The target is the core-binding (CB) domain of the tyrosine recombinase XerD from Caulobacter vibrioides.

Target sequence: SQGEAWADAFLEMMAVERAAARNTLTAYGKDLEDARGFLSRSGHDLHDADAETIEAYFQDLGARGLSPATAARRRSAVRQFYRFVL

Starting minibinder sequence: MSAAEKFKAKLEAEVESGEFRRKLEEIVSGSPDKAEIYKNFRKFYKRLARRIARELGVEREDQEVRSAIFTVLLKAYNLFKEVLREYEEENA

Co-folded model of the target and the binder:
């Protein structure tokens, strides 16, 4: 629930601040949900994941057979989420 | 209290202060462009968190400090939206 609230706030602020297209917002939402699913299995959520856990998620993306371009875009979405506030 | 707990308490106190609300009022009234208003809120919050971390000598990369920044952001953002709504209603 708390991780959902932060994801919602991020998407809302991004929509206004950067005039992000609806499809872009939908993609970020899906990317954040994927990351939240992985983090949950590691006992974390978006607000309390450390660098080691995020790196494990990035390696998981590579291991799932995603194209290198798709994996890179997903990693970028997660990095943008953290960079946006921190 | 740990350093991270002190950081969170200080950040919460700043966000709950009248001075923080007055700064939000300046931000919402300082531009006709909502995108710029949101950007200025985000920059203001980031600068506040960085200043407090610096004053308390804590690492911004510390997981507990990062968690506090995220947790308190929800309070700050909700207040920002309230101030913006009030401003828009007064100037409709």
């Amino acid at each position: 629930s708390q991780g959902e609230a932060w994801a919602d706030a991020f998407l809302e602020m991004m929509a206004v601040e950067r005039a992000a297209a609806r499809n872009t917002l939908t993609a970020y939402g899906k990317d954040l949900e994927d990351a939240r699913g992985f983090l949950s299995r590691s006992g974390h959520d978006l607000h309390d994941a450390d660098a080691e856990t995020i790196e494990a998620y990035f390696q998981d993306l590579g291991a799932r057979g995603l194209s290198p371009a798709t994996a890179a875009r997903r990693r970028s979405a997660v990095r943008q989420f953290y960079r946006f506030v921190l | 209290m740990s350093a991270a707990e002190k950081f969170k308490a200080k950040l919460e106190a700043e966000v709950e202060s009248g001075e923080f609300r007055r700064k939000l009022e300046e931000i919402v009234s300082g531009s006709p462009d909502k995108a710029e208003i949101y950007k200025n809120f985000r920059k203001f919050y980031k600068r506040l968190a960085r200043r407090i971390a610096r004053e308390l000598g804590v690492e911004r990369e510390d997981q507990e400090v990062r968690s506090a920044i995220f947790t308190v952001l929800l309070k700050a953002y909700n207040l920002f939206k309230e101030v913006l709504r009030e401003y828009e209603e007064e100037n409709a």

All structures and changes in binding described here are computed by a model, not measured.

## Mutant 1: position 42

What happens when p.Arg42Ser shortens a charged side chain in the binder's helix 3?

Prediction: The modelled interface deteriorates sharply. Arg42 forms a salt bridge with target Glu17, lies against target Phe84 and hydrogen bonds to its backbone. Serine only grazes target Met13 and Phe84, and binder Arg50 also loses its hydrogen bond to the target. Serine probably lacks the reach and charge to link these sites. The starting sequence remains the working design.

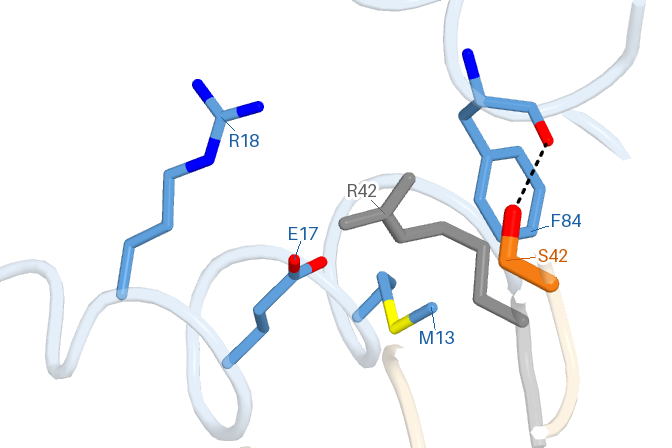
The p.Arg42Ser site, with the old side chain in gray, the new one in orange, and target Met13, Glu17, Arg18 and Phe84 in blue. Throughout, dashed lines are the polar contacts of just the one model drawn; the text counts only contacts that most of the models share.

## Mutant 2: positions 42 and 70

How does the binder fare with p.Arg42Tyr/p.Phe70His, which alters both helix 3 and helix 4?

Prediction: It is far less likely to bind, by the model. Phe70 normally sits among target Trp6, His47, Phe81, Tyr82, Val85 and Leu86. The mutant cannot be placed reliably, so its contacts are unknown. Histidine may be too polar for this largely hydrophobic pocket, and tyrosine cannot replace the Arg42 salt bridge, but their effects cannot be separated.

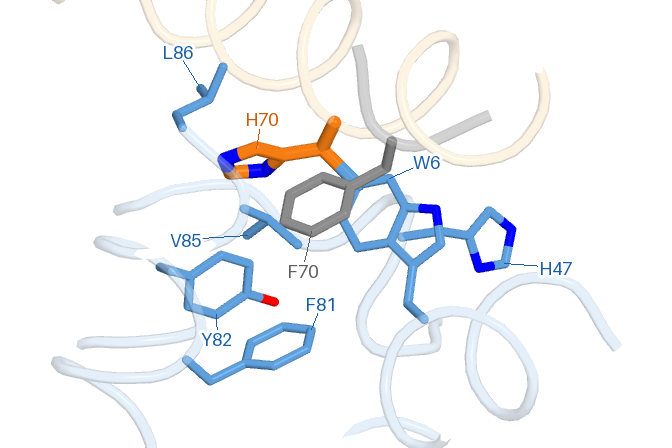
The p.Phe70His site with target Trp6, His47, Phe81, Tyr82, Val85 and Leu86.

## Mutant 3: positions 34 and 38

What follows from p.Lys34Met/p.Tyr38Asp, which makes helix 3 less positive?

Prediction: The pair is predicted to impair binding severely. In the working design, both residues touch target Val16, and Tyr38 also covers target Met13. The model finds no dependable arrangement for the mutant. Replacing a ring with a negative charge near target Glu17 is a plausible cause, although Met34 may contribute.

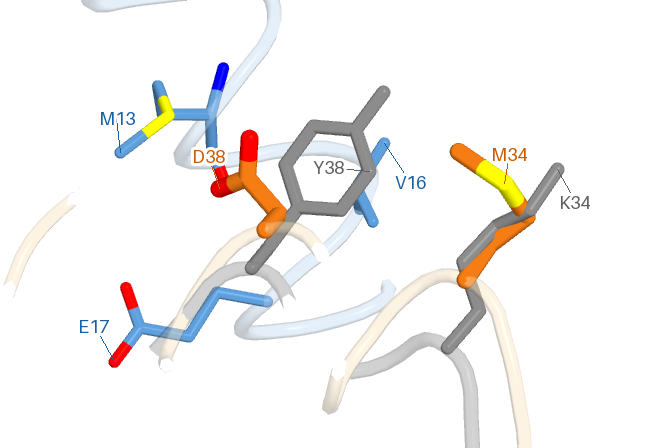
The p.Lys34Met/p.Tyr38Asp sites with target Met13, Val16 and Glu17.

## Mutant 4: positions 38 and 50

What do two valines in helix 3, p.Tyr38Val/p.Arg50Val, do?

Prediction: This mutant comes out behind. Val38 still meets target Met13 and Val16 and adds Glu17, but Val50 cannot make the hydrogen bond that Arg50 gives to the backbone of target Leu86. That loss may matter, as may valine's modest tendency to form helices.

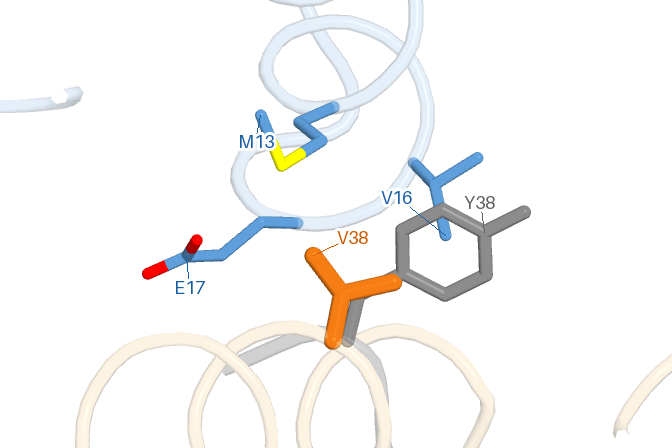
The p.Tyr38Val site with target Met13, Val16 and Glu17.

## Mutant 5: position 61

What is the effect of removing a negative charge from a binder loop with p.Glu61Ser?

Prediction: Modelled binding is essentially unchanged. Neither residue makes lasting contact with the target. Binder Lys46 now touches target Leu86, and binder Arg66 hydrogen bonds to the backbone of target Ala49, without evident benefit. The working design keeps Glu61.

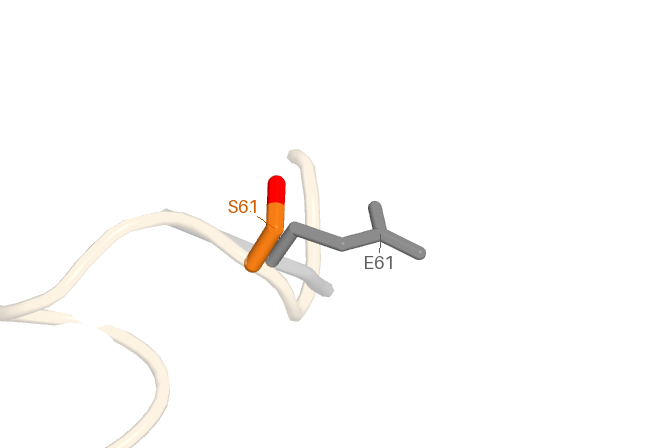
The p.Glu61Ser site, with no target residue near enough to draw.

## Mutant 6: positions 46 and 74

Where does p.Lys46Leu/p.Leu74Val, with a mutation on each contacting helix, leave the design?

Prediction: It is less likely to bind, by the model. Leu46 stays against target Val85 but lacks the amino group with which lysine can bond to the backbone of target Arg83. Val74 retains the contacts with target Ala5 and Trp6. Elsewhere, binder Ile69 and Phe70 lose touch with target Leu86.

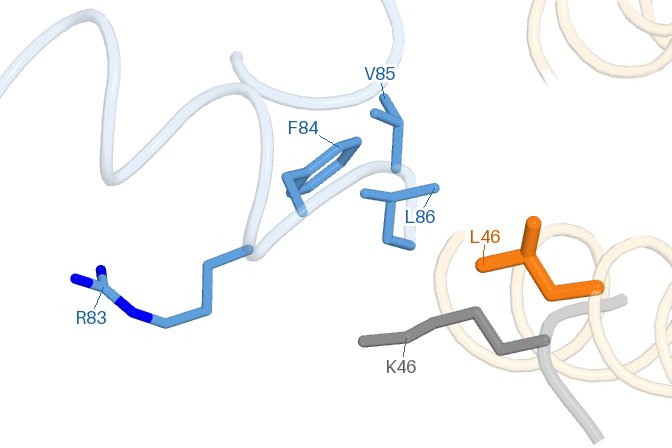
The p.Lys46Leu site with target Arg83, Phe84, Val85 and Leu86.

## Mutant 7: position 74

And what does p.Leu74Val do alone?

Prediction: It comes out level with the working design and is not retained. Like leucine, valine rests on target Ala5 and Trp6. The previous setback therefore points to p.Lys46Leu, alone or in combination, perhaps through the lost backbone hydrogen bond.

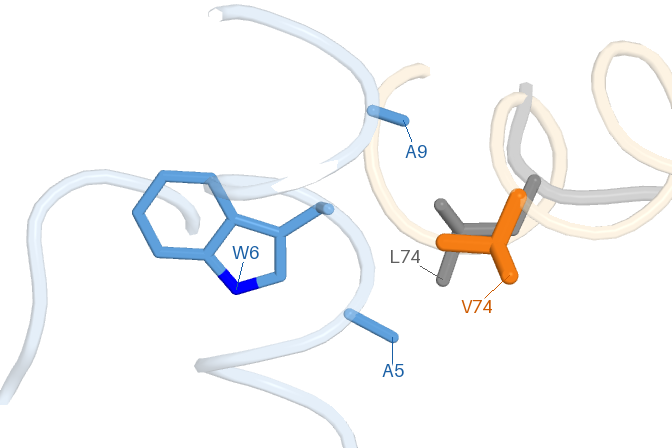
The p.Leu74Val site with target Ala5, Trp6 and Ala9.

## Mutant 8: positions 38 and 39

How does helix 3 respond to p.Tyr38Phe/p.Lys39Arg, which removes a hydroxyl and exchanges one positive residue for another?

Prediction: The modelled interface holds steady. Phe38 covers target Met13 and Val16 as tyrosine does, and Arg39 takes lysine's place against target Glu17. Preserving the ring and the charge seems sufficient in this setting. Neither mutation is carried forward.

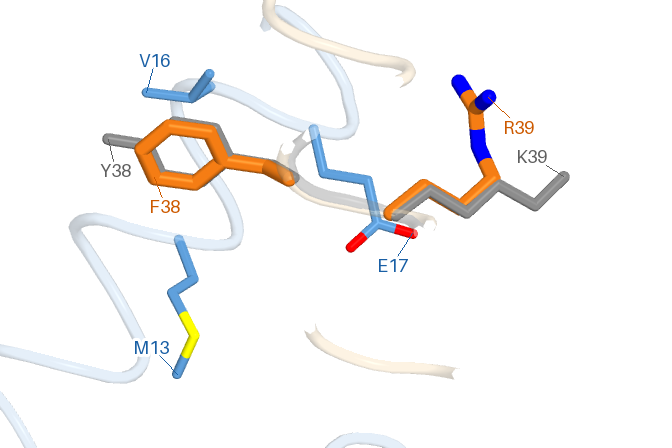
The p.Tyr38Phe/p.Lys39Arg sites with target Met13, Val16 and Glu17.

## Mutant 9: position 74

Does moving the branch point of a helix 4 side chain, with p.Leu74Ile, make a difference?

Prediction: The mutant is about as likely to bind, by the model, so Leu74 stays. Leucine, valine and isoleucine all meet target Ala5 and Trp6, suggesting that this patch accepts several aliphatic shapes.

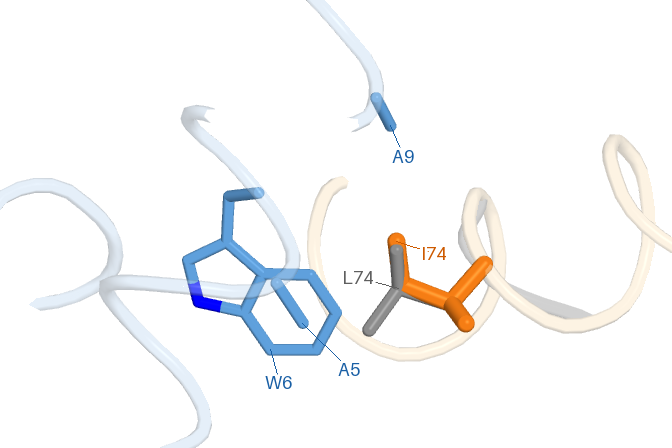
The p.Leu74Ile site with target Ala5, Trp6 and Ala9.

## Mutant 10: position 72

What comes of p.Val72Ile, which adds one carbon to a side chain in helix 4?

Prediction: The modelled interface improves greatly, and this becomes the working design. Neither residue makes sustained contact with the target, yet helix 3 rearranges its contacts. Binder Tyr38 leaves target Met13 to touch and hydrogen bond with target Glu12. Binder Tyr45 gains a hydrogen bond to the backbone of target Phe84, while binder Arg42 lets go of that residue. The larger side chain may adjust how the binder's helices sit together, though direct contacts cannot explain the gain.

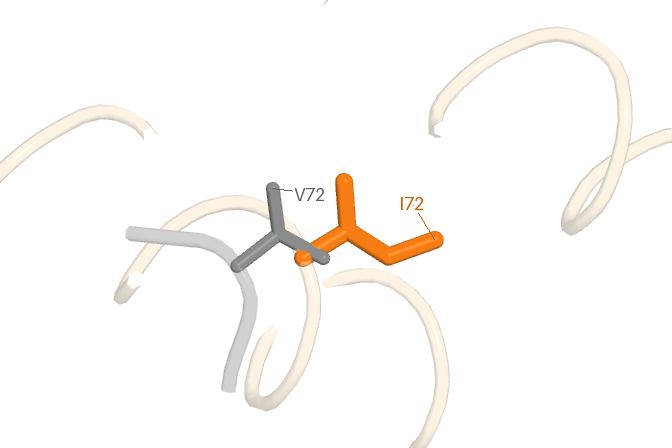
The p.Val72Ile site, with no target residue near enough to draw.

## Mutant 11: positions 39 and 45

With Ile72 in place, what does p.Lys39Arg/p.Tyr45Phe do in helix 3?

Prediction: It is predicted to impair binding. Arg39 remains against target Glu17, but Phe45, lacking a hydroxyl, loses the bond to the backbone of target Phe84. Binder Tyr38 also returns from target Glu12 to Met13. Either loss could matter, and neither mutation is tested alone.

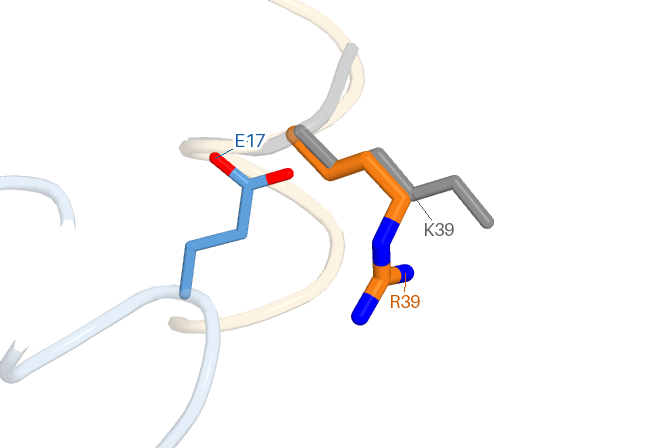
The p.Lys39Arg site with target Glu17.

## Mutant 12: position 61

How does the loop mutation p.Glu61Ser behave in the design carrying Ile72?

Prediction: This time it comes out far behind. Position 61 still has no stable target partner, but binder Tyr38 loses target Glu12, and binder Arg42 takes the backbone of target Phe84 back from Tyr45. This reverses the contact changes that accompany Ile72, so the loop may indirectly support that arrangement. A mutation that is neutral in one sequence can be costly in a close relative.

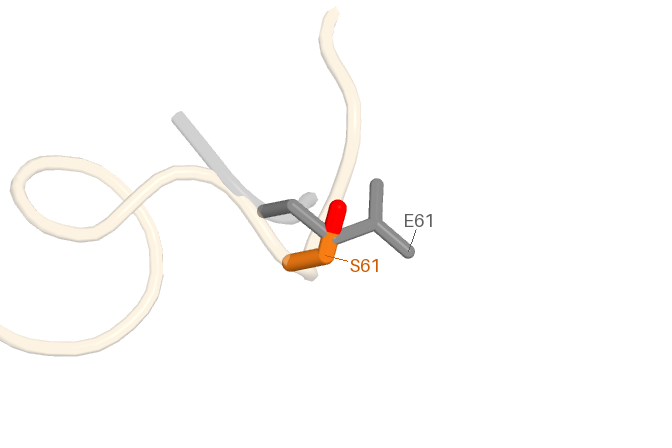
The p.Glu61Ser site, with no target residue in drawing range.

## Mutant 13: position 45

What if p.Tyr45Gly removes this helix 3 side chain altogether?

Prediction: Expected binding hardly moves, and Tyr45 stays. Its hydrogen bond to target Phe84 disappears, so that bond looks dispensable. Binder Arg42 now touches target Met13 and Phe84, possibly compensating. Binder Tyr38 adds target Met13 while keeping Glu12, which distinguishes this mutant from the previous two.

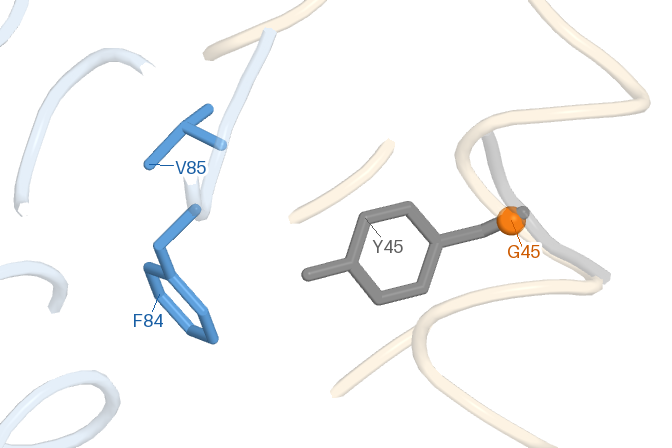
The p.Tyr45Gly site with target Phe84 and Val85.

## Mutant 14: positions 70 and 81

What is the result of p.Phe70Met/p.Lys81Arg, both in the binder's helix 4?

Prediction: The modelled interface deteriorates. Met70 touches the same pocket residues as phenylalanine but loses a hydrogen bond from its backbone to target Trp6. Arg81 preserves the salt bridge with target Glu12, while binder Tyr38 and Tyr45 lose their hydrogen bonds to the target. A flexible methionine may suit the aromatic pocket less well than a ring, although Arg81 could share responsibility.

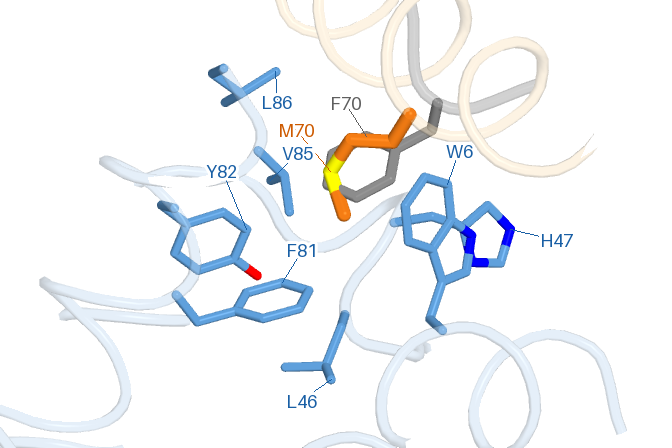
The p.Phe70Met site with target Trp6, Leu46, His47, Phe81, Tyr82, Val85 and Leu86.

## Mutant 15: positions 39 and 71

Which way does p.Lys39Arg/p.Thr71Ser, a conservative exchange on each contacting helix, move the design?

Prediction: It becomes much less likely to bind, by the model. Arg39 gains a salt bridge with target Glu17, but Ser71 loses threonine's hydrogen bond to target Gln2 and merely brushes target Trp6. Binder Tyr38 and Tyr45 again lose their hydrogen bonds. Threonine's methyl group may help orient its hydroxyl, yet Arg39 is present in both this mutant and mutant 11 and cannot be cleared.

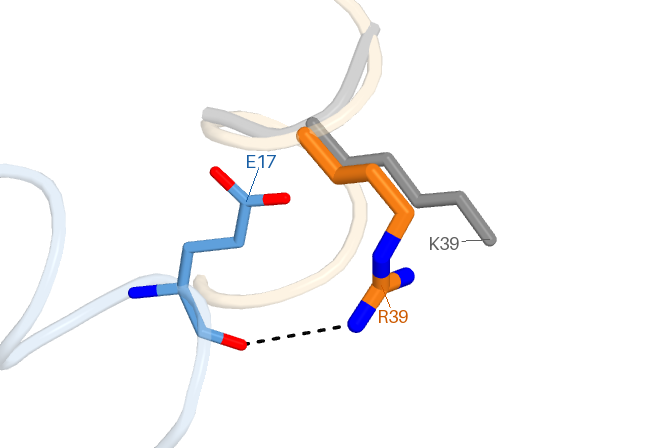
The p.Lys39Arg site beside target Glu17.

## Mutant 16: positions 45 and 60

What happens when p.Tyr45Arg/p.Arg60Ile adds an arginine to helix 3 and removes one from the loop?

Prediction: The pair is predicted to improve binding, and both mutations join Ile72 in the working design. Arg45 lies against target Trp6 and hydrogen bonds to the backbone of target Val85 as well as Phe84. Ile60 meets target Leu86, whereas Arg60 has no regular partner. Binder Tyr38 keeps its bond to target Glu12. Arginine suits backbone carbonyls and isoleucine suits a hydrophobic neighbor, so either or both may supply the gain.

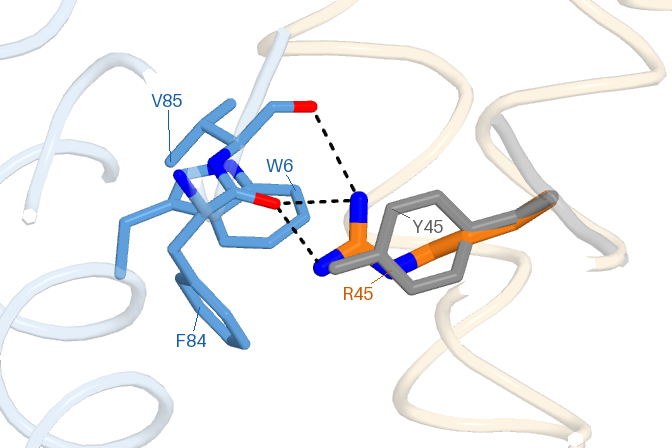
The p.Tyr45Arg site with target Trp6, Phe84 and Val85.

## Mutant 17: position 46

How does a neutral amide compare with a positive charge in helix 3, as in p.Lys46Gln?

Prediction: The two come out about even, and Lys46 remains. Glutamine keeps the contact with target Leu86 and the hydrogen bond to the backbone of target Arg83, adding one to that of Phe84. Alongside the leucine in mutant 6, this suggests that donating a hydrogen bond matters more here than charge.

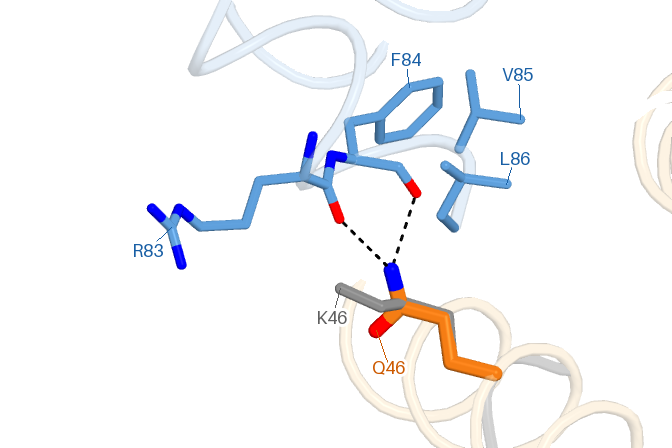
The p.Lys46Gln site with target Arg83, Phe84, Val85 and Leu86.

## Mutant 18: position 81

What does p.Lys81His do where helix 4 faces target Glu12?

Prediction: The modelled interface is about as good as before, and the mutation is not adopted. A hydrogen bond to Glu12 replaces the salt bridge. Binder Tyr77 loses its own bond to Glu12 but gains contact with target Trp6 and Phe84, so the changes may offset each other.

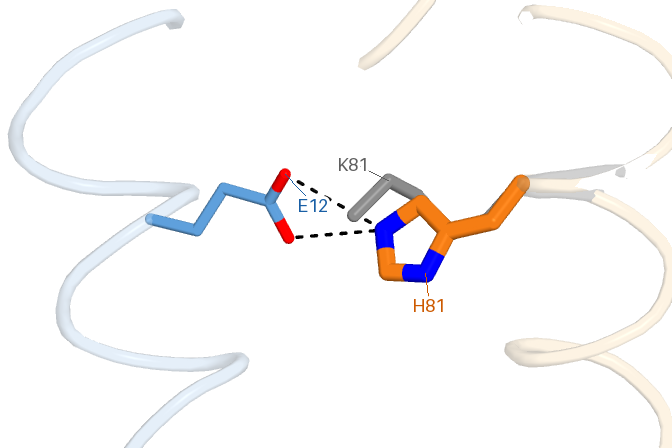
The p.Lys81His site with target Glu12.

## What the target wants from a binder

The best design overall is mutant 16, carrying p.Tyr45Arg/p.Arg60Ile/p.Val72Ile. It comes out far ahead of the start in the prediction, with a confidently modelled interface.

Final sequence: MSAAEKFKAKLEAEVESGEFRRKLEEIVSGSPDKAEIYKNFRKFRKRLARRIARELGVEIEDQEVRSAIFTILLKAYNLFKEVLREYEEENA

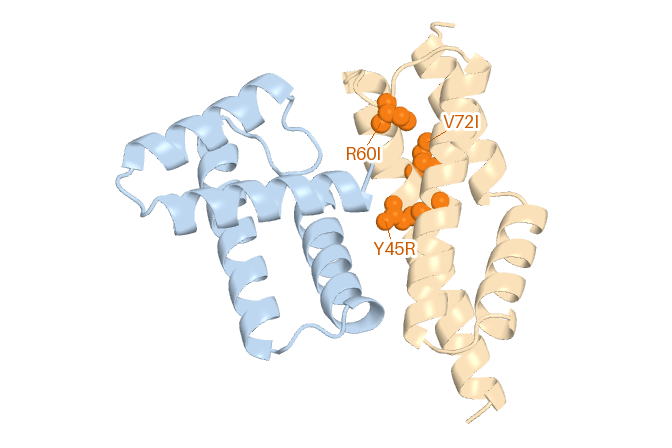
The whole final complex, with the target in pale blue, the binder in pale orange, and binder Arg45, Ile60 and Ile72 as orange spheres.

On helix 4, the predictions favor a hydrophobic face. Binder Phe70 fills the pocket around target Trp6, Phe81 and Tyr82, while position 74 accepts leucine, isoleucine or valine in the starting design. At binder position 81, lysine or histidine can partner target Glu12.

On helix 3, they favor long hydrogen bond donors: Arg42 for target Glu17, and Arg45, Arg50 and lysine or glutamine at 46 for the target backbone from Arg83 to Leu86. Arg45 is favored together with a hydrophobic Ile60 beside target Leu86. Position 38 appears to want a ring, probably tyrosine once Ile72 is present, since every later mutant that loses its bond to target Glu12 falls behind.

Away from direct contact, the predictions favor Ile72 with Glu61 retained. They argue against serine at 42 and, with less certainty because the mutations come in pairs, against replacing Phe70 or Thr71, removing the ring at 38, or putting aliphatic residues at 46 or 50.